# A helical minibinder on the acidic face of a metallopeptidase

The starting design was a 74-residue, four-helix minibinder set against a metallopeptidase family protein from the PVC group of bacteria.

Target sequence: MTDSVYRRILRLAEKEVSQAQESLSDDLAKKAKAVPVIFEPEPGKELVADGMEPDLLGLFSGSSFPEALADDSAPPTVHLFLENLWEYCEEEEPTFIEEVRITYLHELGHYLGMEEDDLEKRGLA

Starting binder sequence: RRRRIRRFFDGLSPEEAAAFLRAVRRFGEHGDYNAMRAMAHRFFKAQGVPPAERRALRREFDEVAREVRREARQ

Helix 3 occupied the middle of the interface. Its Y33 and N34 lay against target H106, while R37, R42 and K45 formed salt bridges with target E99, D55 and E87, respectively. Helix 2 met target E53, and helix 4 extended arginines to target E90, E92 and E115.

All structures and outcomes here came from computation, not measurement. Each trial made replacements in the binder and was compared with the best design so far, the current lead.

## The central helix and its flanks

Trial 1. Once A23R+M39F was introduced, the design became a tighter binder in the prediction. Neither original residue had touched the target consistently. R23 now formed a salt bridge from helix 2 to target E53, whereas F39 found no regular partner. The new charge pair was a plausible contributor, but binder R69 and R70 also gained bridges to target E120, and the replacements were not tested separately. Both were carried forward.

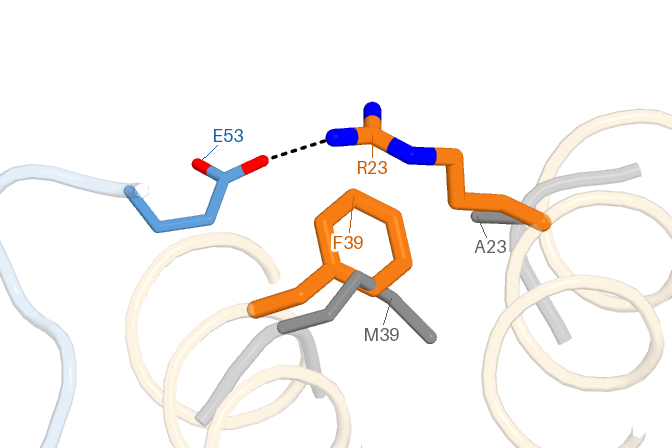
A23R+M39F near target E53, with the old binder laid onto the new pose, old side chains in gray, new ones in orange and target residues in blue. Throughout, dashed lines are the polar contacts of just the one model drawn; the text counts only contacts that most of the models share.

Trial 2. If F44A were made, the prediction indicated, binding would be severely compromised. F44 in helix 3 had no lasting target contact, yet the variant could not be placed reliably. The contacts did not explain this; the ring may have supported the binder's own fold. F44 was retained.

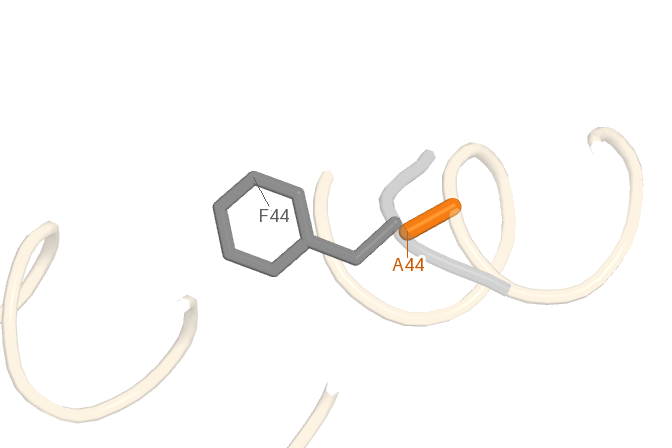
F44A, with no target residue close enough to be drawn.

Trial 3. For the R55K variant, predicted binding deteriorated sharply. In this model of the current lead, R55 of helix 4 hydrogen-bonded to target T95 and paired with target E98. With lysine, no dependable arrangement emerged. Since the charge was conserved, arginine's longer reach or its several hydrogen-bond donors probably mattered. R55 stayed.

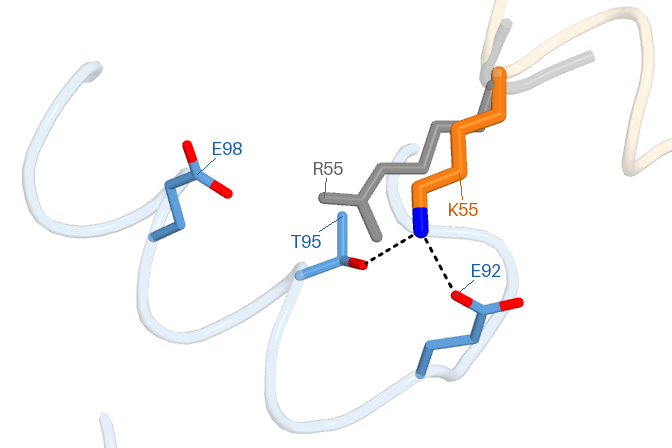
R55K with target E92, T95 and E98.

Trial 4. The change was D32L+A38G+P51A, and the predicted effect was a tighter hold on the target. Binder A38 had rested on target D55; G38 only grazed D55 and L57. Position 32 remained without a steady partner, and position 51 still just brushed target E90. Nearby, binder N34 gained a backbone-to-backbone hydrogen bond with target L57. Removing a methyl group may have let helix 3 settle closer, although no replacement could be credited alone. All three entered the current lead.

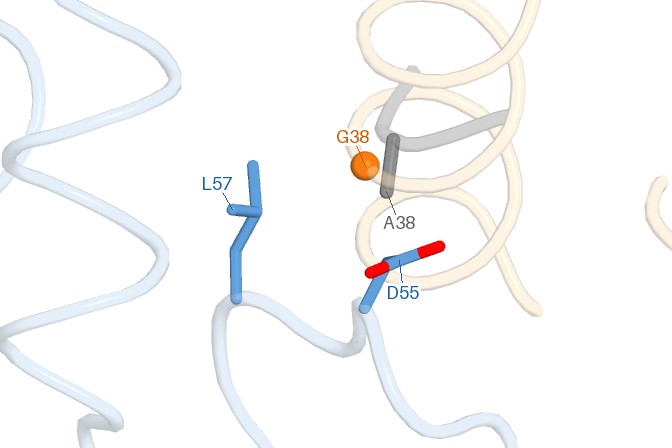
A38G beside target D55 and L57.

## The arginine-rich face of helices 3 and 4

Trial 5. The F39Y+R42H+R54Y variant's predicted affinity decreased greatly. Binder R42 had paired with target D55 and R54 with target E90, while F39 made only glancing contact. The variant had no convincing placement. Histidine and tyrosine are mostly uncharged at neutral pH, so lost attraction to these carboxylates was a likely cause. The current lead stood.

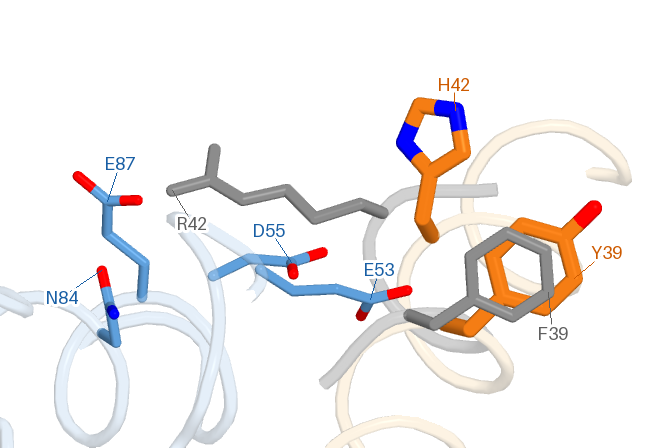
R42H and F39Y with target E53, D55, N84 and E87.

Trial 6. With R42K+R54E+R55K, the binder was expected to bind far less avidly. The arginines had bridged to target D55, E90 and E92, respectively, and without them the binder's position became uncertain. Glutamate at 54 could have repelled target E90, but R55K had already been damaging alone. None was kept.

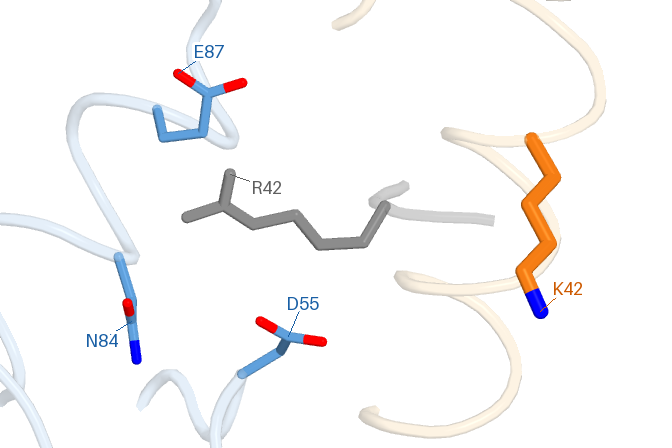
R42K, laid onto the earlier design's pose, with target D55, N84 and E87.

Trial 7. Once R69Y was introduced, the design became a much weaker binder by prediction. R69 had lain against target E116 and formed a salt bridge with target E120. The tyrosine variant found no reliable seat, suggesting that in this sequence the ring did not compensate for the lost charge pair. The current lead was unchanged.

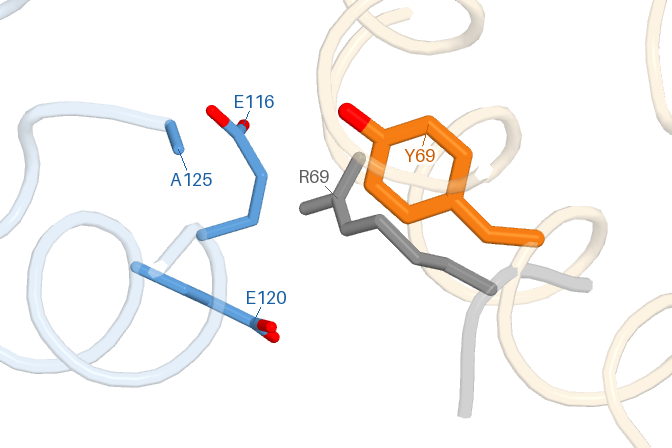
R69Y, laid onto the earlier design's pose, with target E116, E120 and A125.

Trial 8. If R23Y+G31W+R37L+G38R were made, modelled binding would be badly compromised. Binder R37 had packed against target L57 and Y88, hydrogen-bonded to target Y88 and T103, and paired with target E99. Leucine could supply none of those polar bonds. The set also removed the arginine bridging to target E53 and put bulky side chains where glycines had skimmed the surface. Lost bonds or crowding could each have explained the poorly defined complex, and the set was dropped.

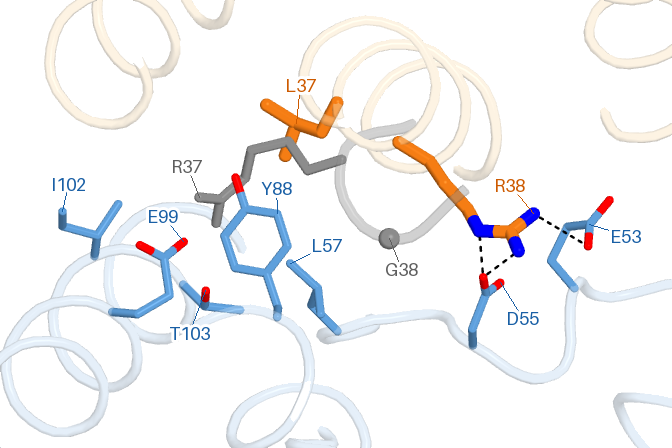
R37L and G38R with target E53, D55, L57, Y88, E99, I102 and T103.

Trial 9. For the R54P+R73N variant, computed binding deteriorated steeply. R54 and R73 had tied opposite ends of helix 4 to target E90 and D117. Both charges were removed, and proline may also have distorted the helix. No trustworthy placement resulted, so both arginines remained.

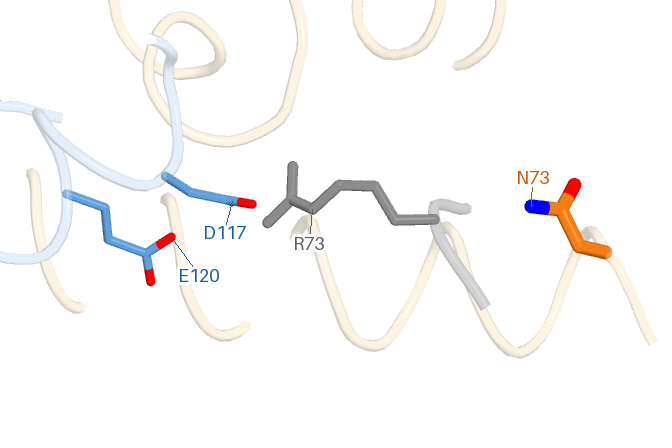
R73N, laid onto the earlier design's pose, with target D117 and E120.

## Around the target's M52 loop and H106 helix

Trial 10. The change was A35G, and the modelled hold on the target became tighter. A35 in helix 3 had pressed on target E53, whereas G35 lightly touched target D55 and L56. Helix 2 changed partners too: R23 exchanged its bridge to target E53 for a hydrogen bond to the backbone of target G51, and F27 and H30 came against target M52. Losing the methyl group apparently allowed a better fit along this loop. A35G was carried forward.

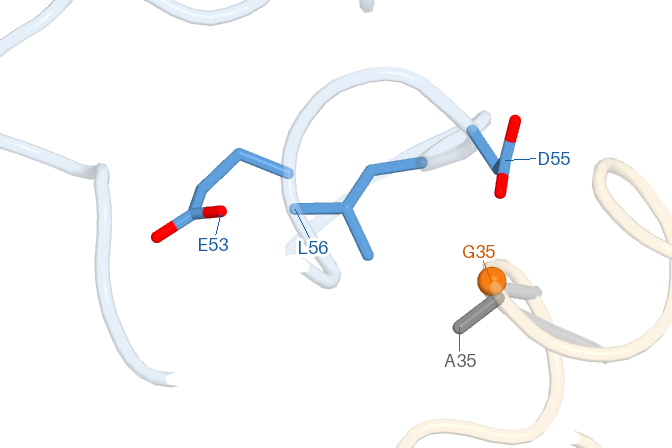
A35G with target E53, D55 and L56.

Trial 11. The L21I+D62G variant's computed affinity decreased. Position 21 had no regular target contact before or after, and G62 lost the faint touch of D62 on target Y88. Other contacts shifted both ways, with binder R42 losing a hydrogen bond to target N84 and binder H41 gaining one to target E87. These offered no clear explanation, though glycine may have loosened helix 4. Neither replacement was adopted.

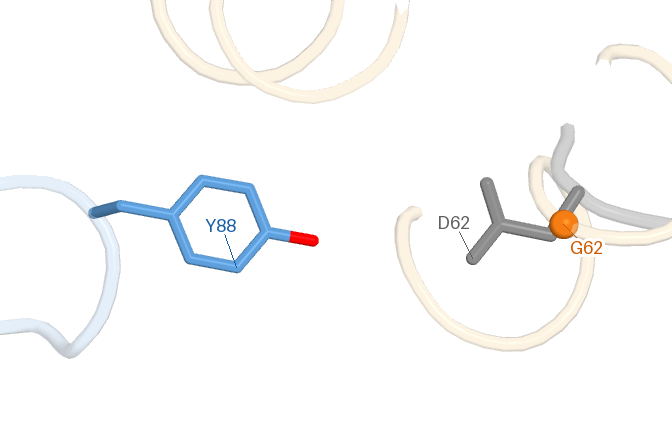
D62G near target Y88.

Trial 12. With I5L+Y33L+R69Y, the binder was predicted to bind more avidly. Y33 and R69 had both leaned on target E116. Now L33 packed against target H106, and Y69 against target H106 and H110, giving up the bridge to target E120. Position 5 stayed out of steady contact.

R69Y had been strongly unfavorable in trial 7, so its effect seemed to depend on its surroundings. The smaller residue at 33 may have made room for the ring beside the histidines, although A35G and I5L also distinguished the two variants. All three replacements joined the current lead.

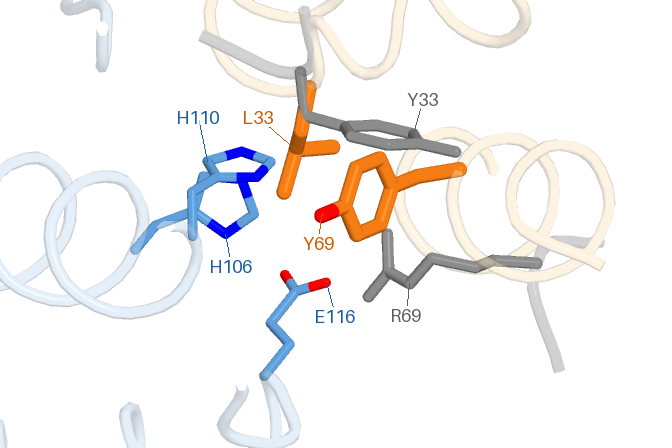
R69Y and Y33L with target H106, H110 and E116, the old binder laid onto the new pose.

## From target Y88 across to the E53 loop

Trial 13. Once R23K+R37V+R58L was introduced, the design became a far weaker binder in the model. R37 and R58 had each packed against and hydrogen-bonded to target Y88 while pairing with target E99 and E90, respectively. R23 had reached the backbone of target G51. Short hydrocarbon side chains could not reproduce the polar network around Y88, which probably contributed to the lack of a settled complex. The set was discarded.

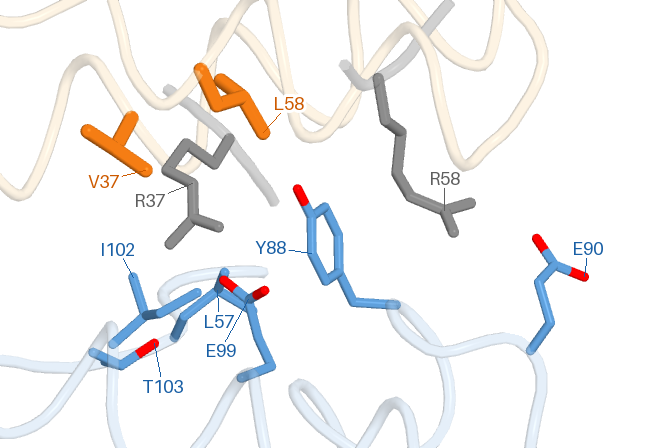
R37V and R58L with target L57, Y88, E90, E99, I102 and T103.

Trial 14. If R26M+H41Y+R58E+R73T were made, binding would be heavily compromised, according to the prediction. Binder H41 had fitted against target E87 and Y88, R26 had touched target M52, and R58 and R73 had bridged to target E90 and E115. The variant could not be positioned with confidence. Charge reversal at 58 and a larger ring at 41 were both suspects, though neither was isolated. The current lead stood.

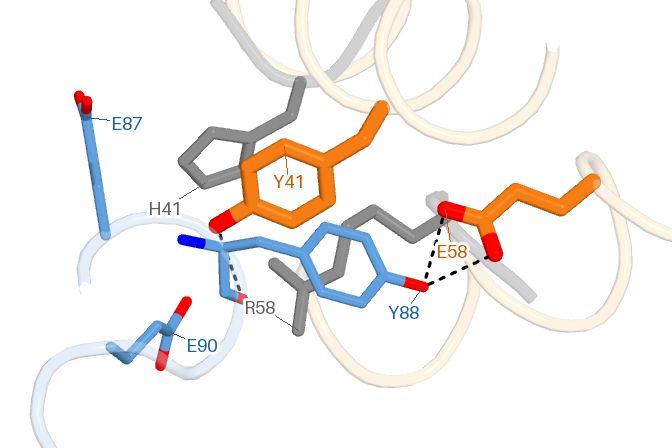
H41Y and R58E with target E87, Y88 and E90.

Trial 15. For the L33Q+F39V+R42P+Y69E variant, expected binding deteriorated drastically. Binder R42 had bridged target D55 and E87 and hydrogen-bonded to target N84 and the P54 backbone. Proline offered none of this and risked kinking helix 3. The other replacements altered side chains that had packed against target D55, H106 and H110. With no credible complex to inspect, the causes could not be separated, and none of the replacements was kept.

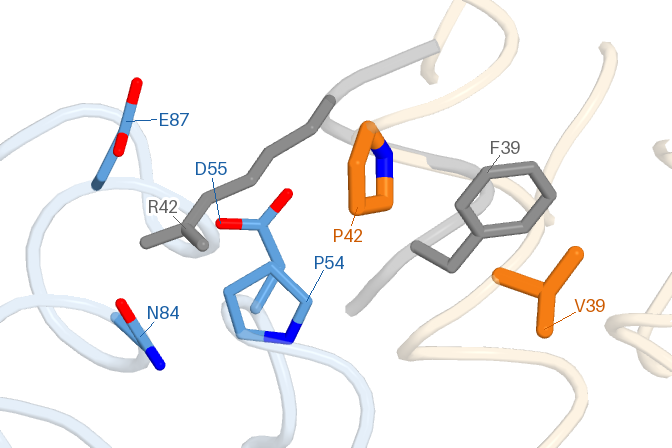
R42P and F39V with target P54, D55, N84 and E87.

Trial 16. The change was R42M+R55K+R70F, and the predicted hold was much looser. M42 lay against target D55 and E87 but lacked arginine's salt bridges and hydrogen bonds. K55 lost the bridge to target E92, while position 70 merely traded a slight touch on target D117 for one on E115. Filling the space at 42 seemed a poor substitute for pairing charges, although R55K again confounded the comparison. All three arginines were retained.

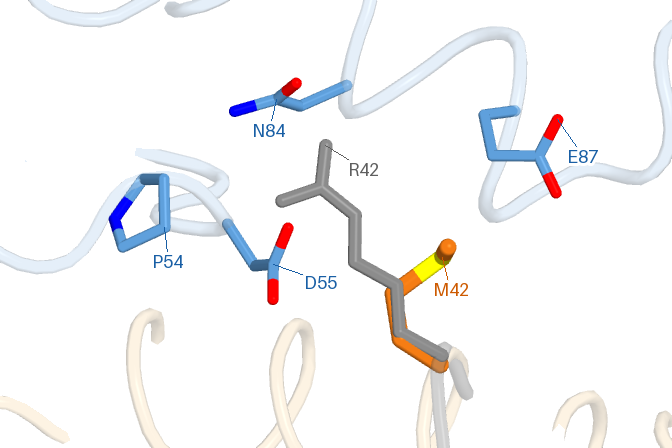
R42M with target P54, D55, N84 and E87.

Trial 17. The F9L+R26E+F27L+H30Q variant's predicted affinity increased. Binder R26, F27 and H30 had all rested on target M52. Afterwards L27 lay against target E53, while E26 and Q30, like position 9 throughout, had no steady partner. Binder R23 recovered its bridge to target E53, N34 packed against target L57, and H41 gained a hydrogen bond to target E87. The benefit may have come from this wider reseating, with no single replacement shown to be responsible. All four were kept.

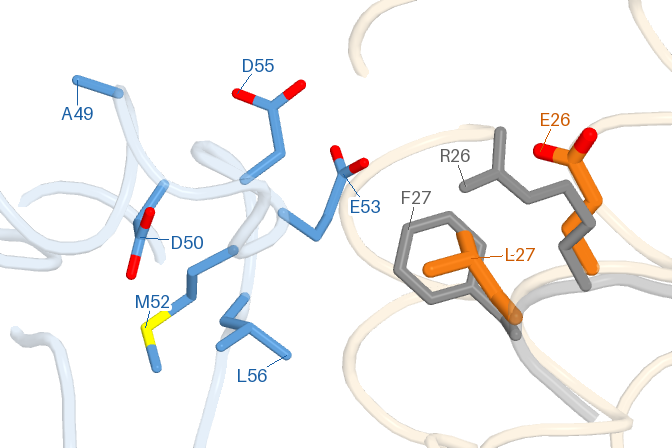
F27L and R26E with target A49, D50, M52, E53, D55 and L56.

## The interface as a whole

The design from trial 17 was the best overall and was predicted to bind far better than the start. It combined the replacements of trials 1, 4, 10, 12 and 17.

Final binder sequence: RRRRLRRFLDGLSPEEAAAFLRRVRELGEQGLLNGMRGFAHRFFKAQGVPAAERRALRREFDEVAREVYREARQ

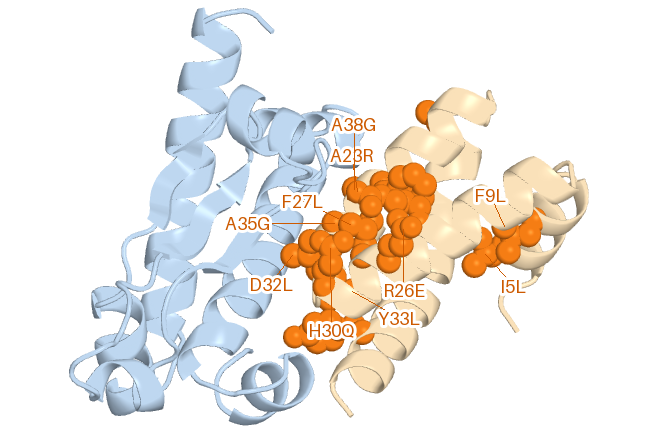
The whole final complex, with the target in pale blue, the binder in pale orange and side chains that differ from the start as orange spheres.

The predictions favored a binder that met this target's carboxylates with arginine: R23 at target E53, R37 at E99, R42 at D55, R54 and R58 at E90, and R55 at E92. Binder H41 and K45 added contacts with target E87, and N34 bonded to the backbone of target L57. Around this polar center, the favored designs had glycine at 35 and 38, leucine at 27, and L33 with Y69 against the target's histidines.

The predictions disfavored lysine at 55, alanine in place of F44, and tyrosine at 69 without the accompanying changes. Sets that neutralized or reversed the central arginines, put proline into the contacting helices, or added bulk at 31 and 38 also fared poorly, although those warnings rested on combined replacements.